# Reading nanobody mutations at the surface of a DUF736 protein

The surface this nanobody covers is a patch of strands and adjoining loops on a DUF736 domain-containing protein from Sphingomonadaceae. It mixes nonpolar side chains, polar groups and the exposed backbone of glycines.

Target sequence: MNQITIGTFRRDNGSWKGRIQTLGLDAPLYLAEVDPRENEGKCPDMRVYLGDSADGLPIGEARHRPGGPGGFHIAVRIDGPLFPRPIDAMLLTAGHGDVHYLVWNRTPEPASGG

Starting nanobody: EVQLVESGGGLVQAGGSLRLSCAASGFTYGFAITGWYRQAPGKQRVVVASILSDGIADYPDSVKGRFTISRDNAKNTVYLQMNSLKPEDTAVYYCAKSFVTIEGVTDHWGQGTQVTVSS

Computed backbone of the complex, before any changes:
């Protein structure tokens, strides 16, 4: 089994609140949408903050991507001086309600050759 | 190339039970989530059960307590046990797997199986 659920999040008025639980980080996280006018065309749709609001320490970025149960997922990257490597994970909806699961993929499969 | 085949649909009286199966063939490693969806005539396709690769299952309130998703990894098969069926559960039921790759997530869908619940 190459995939591990490392967090559970809920939608909160265009933002996401949840908890990551890994060996290197066990903490509440808050994902907030970036105002497109402030983004100046840069890629991240969202920033990841430690805690339960955007007042916390920014520790990552996230983007909406196509594919997954609700037609999209959120690609999440968390990085900081404590990490030897960034944590790359995918926030997947159950397809209903507010609950989403943050899934870490130990060894992602190669792209399907079709 | 992943192929998904649903089976187990049919006609059942209200209050009855059905068990759907979703058999996968081809390459099946790397799935993050498998779901059962349904689509009634004239309506959008909606999810009724999901199971993650590590076994976590999730359900919308409309079916919670009545539907159970499970899987048999040895057979590459995911099941949906549907109990206490109601006429509003009438729909085509699809299984879908979200396949994780280095480029992102892609989805594979089965052909669907009809479930009809008579009052």

All structures and outcomes here are computed predictions, untested by experiment. Residues are numbered sequentially along each chain, without an antibody numbering scheme. Each round mutates the reference, the best nanobody so far, and is judged against it.

## Asp107Asn

Problem: Can an amide replace this CDR3 carboxylate?

Solution: Asp107Asn ranks far lower and is dropped. Aspartate lies against target Gly67 and Gly68 and hydrogen-bonds to the Gly68 backbone, whereas the variant cannot be placed reliably. Since the shapes are similar, the charge or the second acceptor oxygen probably matters.

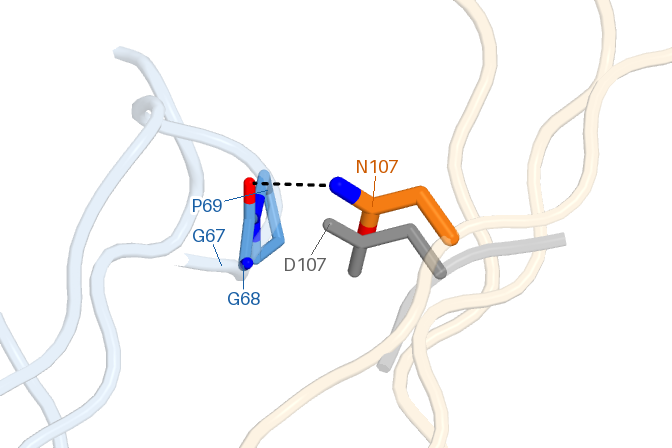
Asp107Asn beside target Gly67, Gly68 and Pro69, with the old side chain gray, the new one orange and target residues blue. In every panel, a dashed line is a polar contact in that particular model; only those that persist from model to model count as bonds in the text.

## Ser50Lys, Phe99Pro and Ile102Asp

Problem: What follows from adding two charges and a proline?

Solution: Together, Ser50Lys, Phe99Pro and Ile102Asp are predicted to impair binding severely and are discarded. Binder Ser50 hydrogen-bonds to the backbone of target Ala94, Ile102 rests on target Pro108 and Pro110, and Phe99 has no consistent partner. With no dependable pose for the variant, no single mutation can be blamed.

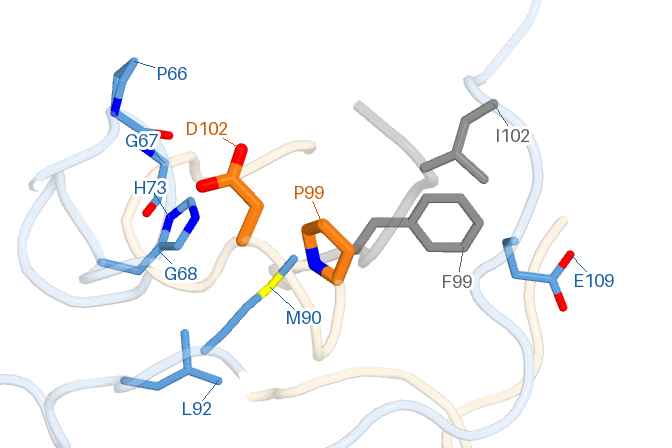
Ile102Asp and Phe99Pro, overlaid on the reference pose, near target His73, Met90 and Glu109.

## Val100Ile

Problem: Does one more carbon in CDR3 matter?

Solution: Val100Ile ranks about the same, so valine stays. Isoleucine keeps valine's contacts with target Met90 and Asn105 and adds Gln3 and Val103, while binder Ser98 settles against target Pro69. More contact does not automatically make a better design.

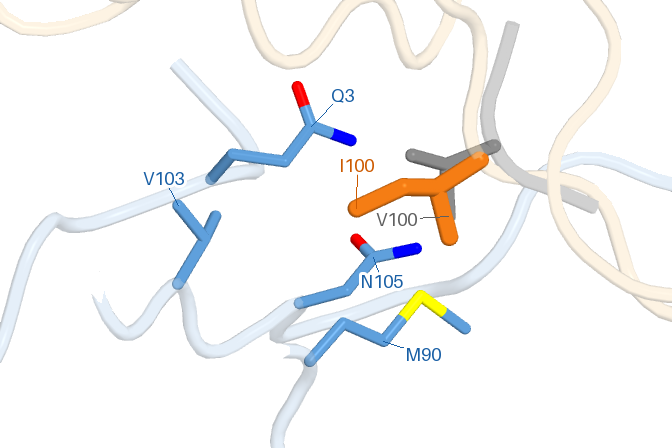
Val100Ile among target Gln3, Met90, Val103 and Asn105.

## Asp54Tyr

Problem: How does an aromatic ring fare in place of this CDR2 acid?

Solution: Asp54Tyr ranks worse and is set aside. Aspartate hydrogen-bonds to both the backbone and side chain of target Thr5. The variant's placement is uncertain, but tyrosine is probably too long to reproduce those bonds.

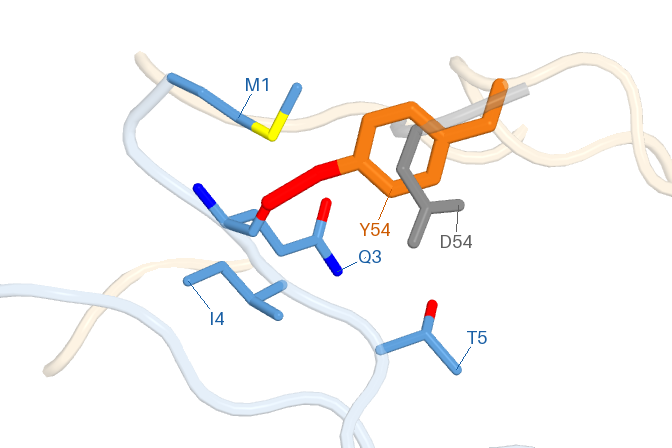
Asp54Tyr near target Met1, Gln3, Ile4 and Thr5.

## Phe31Leu

Problem: What happens when a CDR1 ring becomes a branched chain?

Solution: Phe31Leu is expected to give a weaker binder, so phenylalanine stays. Its hydrogen bond to target Gln3 uses backbone atoms that leucine also has. That contact does not explain the loss, and the variant has no reliable pose.

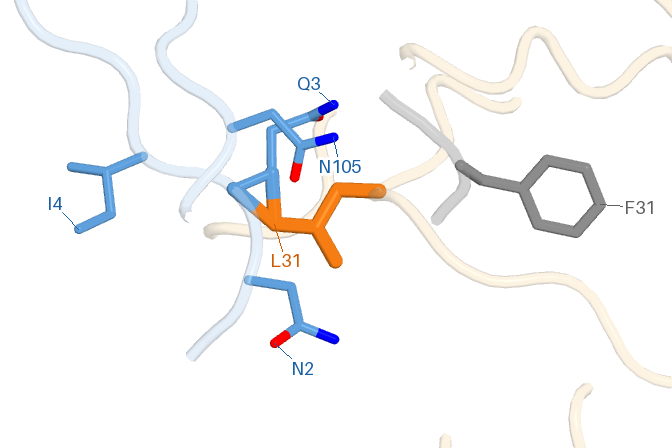
Phe31Leu near target Gln3, Ile4 and Asn105.

## Ala32Ser, Leu52Asp and Ser98Pro

Problem: What does one mutation in each CDR do?

Solution: The combination of Ala32Ser, Leu52Asp and Ser98Pro ranks lower and is not kept. Binder Ala32 bonds through its backbone to target Gln3, Leu52 leans on target Tyr101, and Ser98 grazes target Gly68 and Pro69. Aspartate may suit the tyrosine ring poorly, or proline may constrain CDR3, but the variant's pose is unresolved.

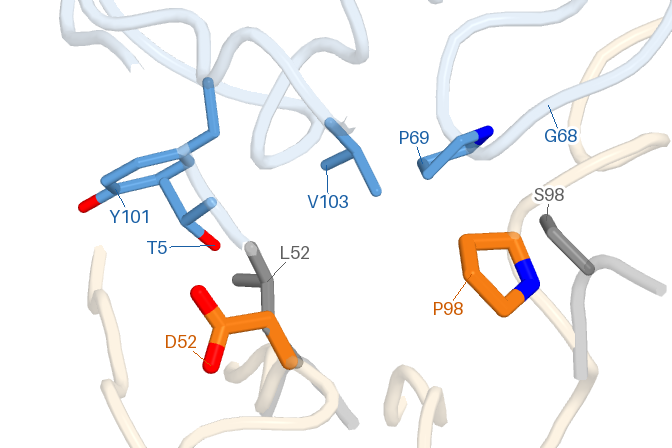
Leu52Asp and Ser98Pro, overlaid on the reference pose, with target Gly68, Pro69 and Tyr101.

## Gly30Ala, Ser53Met and Val105Ile

Problem: How does the interface respond to three larger residues?

Solution: Gly30Ala, Ser53Met and Val105Ile are jointly predicted to be harmful, leaving the reference unchanged. Binder Gly30 and Ser53 only brush the target's N-terminal end, while Val105 sits against target Gly67, His73 and Met90. Crowding is possible, though there is no trustworthy pose to locate it.

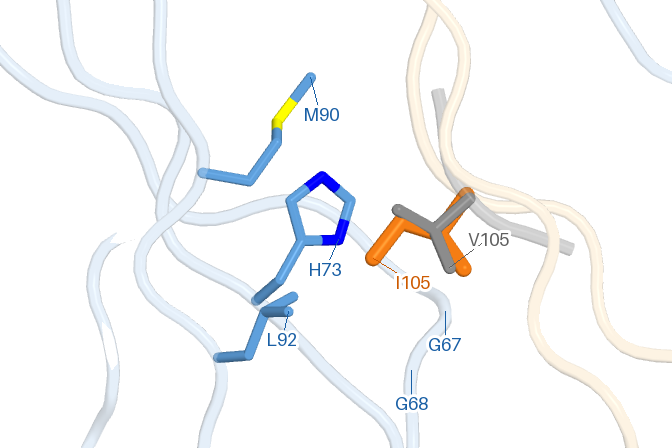
Val105Ile beside target Gly67, His73 and Met90.

## Leu52Glu, Ile56Leu and Gly104Ala

Problem: What comes of combining a new acid with two conservative mutations?

Solution: The variant with Leu52Glu, Ile56Leu and Gly104Ala ranks worse and is dropped. Binder Leu52 and Ile56 share target Tyr101, Ile56 also meets target Thr5, and Gly104 skims target Met90. The new pose is uncertain, and disturbed packing around the tyrosine is only one candidate cause.

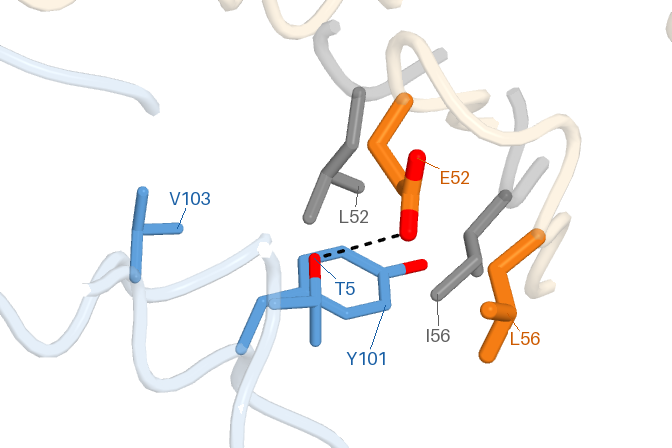
Leu52Glu and Ile56Leu with target Thr5, Tyr101 and Val103.

## Ala32Ser, Ile102Phe and Val105Ser

Problem: What do two serines and a phenylalanine do together?

Solution: Ala32Ser, Ile102Phe and Val105Ser are predicted to improve binding, and all enter the reference. Whereas Ile102 touches target Pro108 and Pro110, Phe102 lies on target Ala75, Asp88 and Met90 and bonds through its backbone to Arg65. Binder Ser105 makes lighter contact than valine, and Ser32 keeps the backbone bond to target Gln3.

Elsewhere, binder Tyr29 gains target Pro110 and Phe31 gains target Met90 and Trp104, while binder Phe31 and Asp58 lose hydrogen bonds. The broad rearrangement may explain the gain, but this round isolates no mutation.

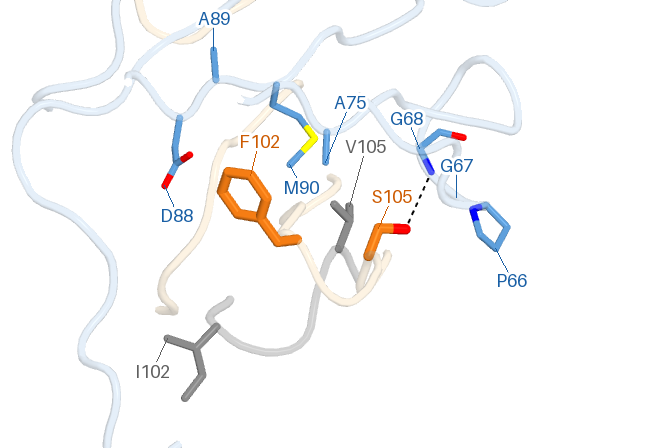
Ile102Phe and Val105Ser, with the old binder overlaid on the new pose, near target Gly67, Ala75, Asp88 and Met90.

## Tyr59Gln

Problem: What is the effect of exchanging this CDR2 ring for an amide?

Solution: Tyr59Gln ranks higher and is carried forward. In the reference, tyrosine has no stable target contact, and glutamine only grazes target His96. Binder Tyr29 and Asp58 lose packing with target Glu109 and Ala94, respectively. The contacts do not account for the gain.

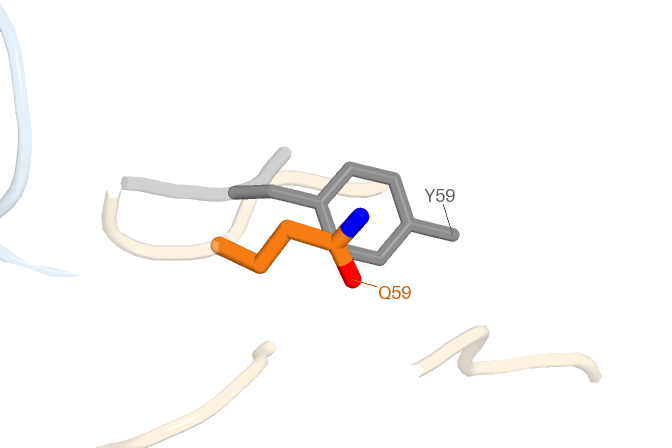
Tyr59Gln, with no target residue near enough to draw.

## Phe31Met and Leu52Arg

Problem: How do two long, flexible side chains fare?

Solution: Phe31Met with Leu52Arg is expected to give a much weaker binder and is rejected. Binder Phe31 now nestles among target Ala89, Met90, Val103, Trp104 and Asn105, and Leu52 still meets target Tyr101. Either losing the ring or adding a charge could upset this packing, and no convincing pose emerges.

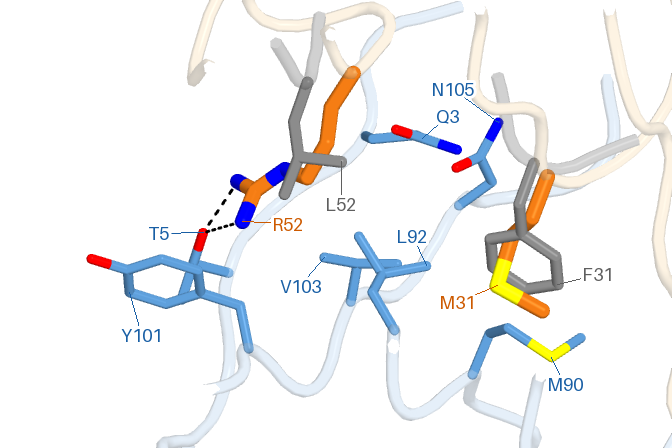
Phe31Met and Leu52Arg near target Met90, Tyr101, Val103 and Asn105.

## Ser105Val

Problem: What happens if valine alone returns?

Solution: Ser105Val ranks lower, so serine stays. In the current reference, serine touches target Gly67 and hydrogen-bonds to the Gly68 backbone. Valine contacts both glycines and target His73 but lacks the hydroxyl. The pose shifts, and binder Phe31 leaves target Ala89 and Met90. Although other contacts form, a small polar residue seems better suited to this exposed backbone.

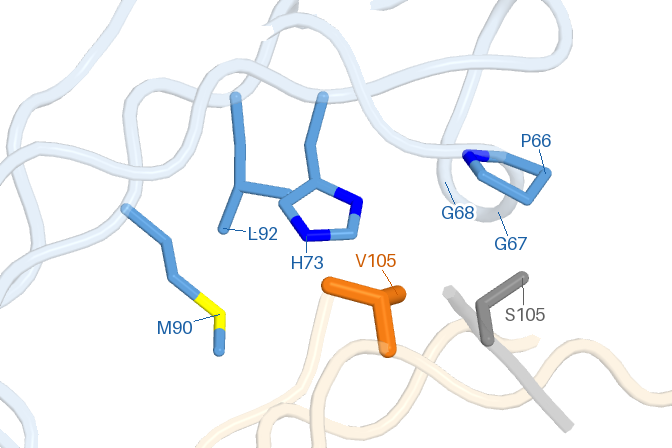
Ser105Val beside target Gly67, Gly68 and His73.

## Tyr29Phe and Ser105Leu

Problem: What if two hydroxyl-bearing residues become nonpolar?

Solution: Tyr29Phe with Ser105Leu ranks far worse and is discarded. Binder Tyr29 rests on target Pro110, which phenylalanine could also do, but leucine cannot copy serine's bond to target Gly68. That fits the valine result, although the pose is unreliable and Tyr29Phe may contribute.

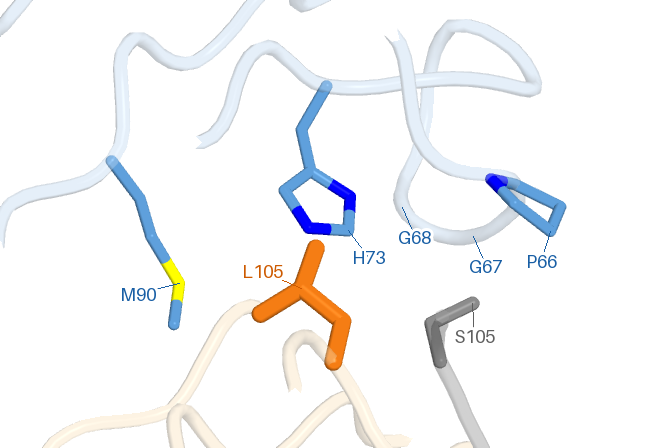
Ser105Leu beside target Gly67, Gly68, His73 and Met90.

## Ser98Gln

Problem: What does a longer polar side chain do at the base of CDR3?

Solution: Ser98Gln is predicted to be helpful and joins the reference. Serine only brushes target Gly68 and Pro69, while glutamine reaches far enough to lie against the proline. Binder Tyr29 also gains hydrogen bonds to target Asn105 and the Thr107 backbone, plus packing with Pro108. These gains apparently outweigh the bonds lost from binder Thr101 and Ser105 to target His73 and Gly68.

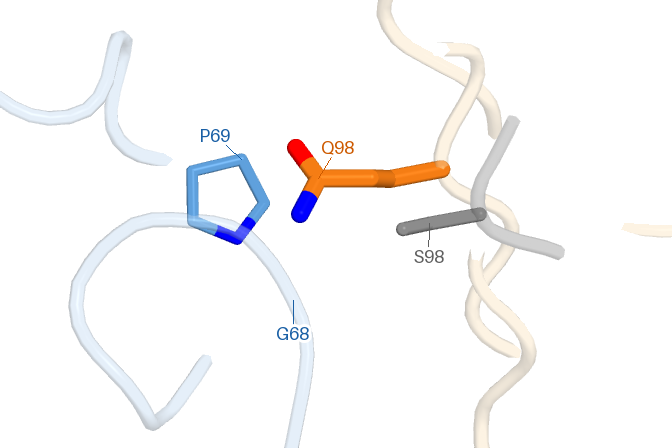
Ser98Gln beside target Gly68 and Pro69.

## Asp54Gly

Problem: What follows from removing this side chain altogether?

Solution: Asp54Gly is predicted to impair binding greatly, so aspartate remains. Its hydrogen bonds to target Thr5 and packing with Met1 and Ile4 give way to a faint touch on Gln3, and contacts shift elsewhere. With both tyrosine and glycine ranking lower, a short hydrogen-bonding side chain appears important.

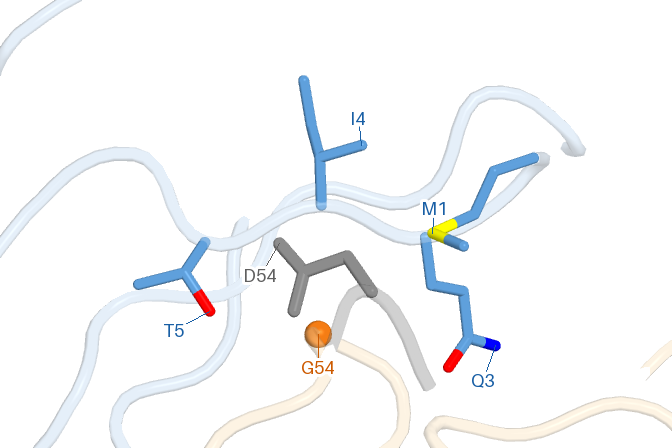
Asp54Gly near target Met1, Gln3, Ile4 and Thr5.

## Ser32Ile and Phe102Leu

Problem: How do two branched, nonpolar replacements compare with the reference?

Solution: Ser32Ile with Phe102Leu ranks better and becomes the reference. Binder Ile32 retains the backbone bond to target Gln3. Leu102 keeps its backbone bonds to target Arg65 and Glu109 and its packing with Asp88, Met90 and Glu109, giving up Ala75, so the ring appears dispensable.

CDR1 also adjusts: Gly30 gains a backbone bond to target Gln3, Tyr29 trades its bond to target Asn105 for packing, and Phe31 leaves target Met90 and Asn105. Neither mutation can be credited alone.

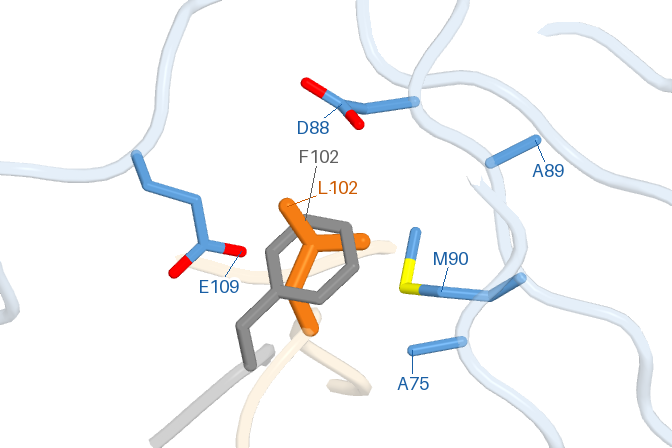
Phe102Leu among target Ala75, Asp88, Met90 and Glu109.

## Tyr29Arg

Problem: What does a positive charge do in place of this CDR1 ring?

Solution: Tyr29Arg ranks far lower and is not kept. Tyrosine lies along target Asn105 and Thr107 through Pro110, hydrogen-bonding to the backbones of Thr107 and Glu109. Arginine finds no lasting partner, and binder Phe31 and Leu102 lose target Trp104 and Glu109, respectively. Tyrosine probably holds this target loop in place for other contacts.

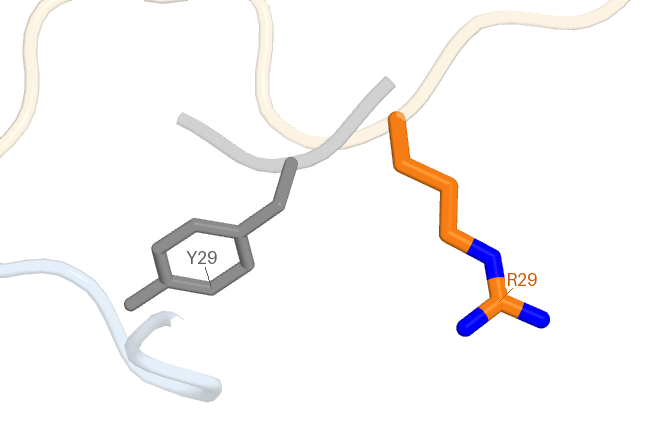
Tyr29Arg, with the old binder overlaid on the new pose and no target residue near enough to draw.

## Phe31Tyr, Leu102Arg and Ser105Pro

Problem: How does the design take a new hydroxyl, a charge and a proline?

Solution: Phe31Tyr, Leu102Arg and Ser105Pro together are predicted to be very harmful, and the reference stands. Binder Phe31 contacts target Gln3, Ile4, Val103 and Trp104, Leu102 lies on target Asp88, Met90 and Glu109, and Ser105 again bonds to target Gly68. Any of these could suffer, but the variant cannot be positioned with confidence.

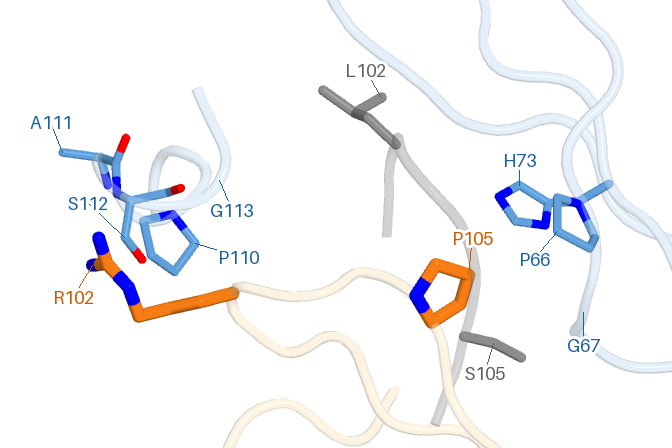
Leu102Arg and Ser105Pro, overlaid on the reference pose, near target Gly67, His73 and Pro110.

## The best design and what the target favors

The best design carries Ala32Ile, Tyr59Gln, Ser98Gln, Ile102Leu and Val105Ser. It ranks far higher than the start, and its interface is predicted with confidence.

Its sequence: EVQLVESGGGLVQAGGSLRLSCAASGFTYGFIITGWYRQAPGKQRVVVASILSDGIADQPDSVKGRFTISRDNAKNTVYLQMNSLKPEDTAVYYCAKQFVTLEGSTDHWGQGTQVTVSS

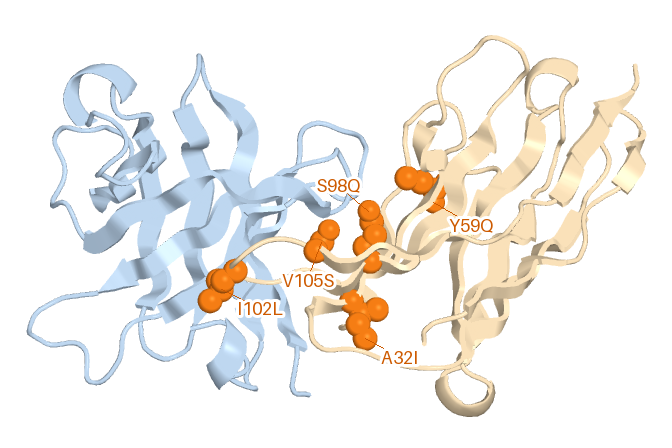
The whole final complex, with the target pale blue, the binder pale orange and side chains that differ from the start as orange spheres.

The predictions favor a binder that meets exposed target backbone with well-placed polar side chains: Tyr29 along the target's Thr107 to Pro110 loop, Asp54 at target Thr5, and Gln98 and a small Ser105 at target Gly68. They also prefer aspartate to asparagine at binder position 107, at least in the starting design.

Nonpolar side chains supply much of the modelled packing, with Phe31 against target Val103 and Trp104, Leu52 and Ile56 against target Tyr101, and Val100 and Leu102 against target Met90. The CDR1 backbone holds target Gln3.

The predictions disfavor arginine at binder position 29, leucine at 31, glycine or tyrosine at 54, and nonpolar bulk at 105. Charges at 52 or 102 and prolines in CDR3 also look best avoided, though they appear only alongside other mutations.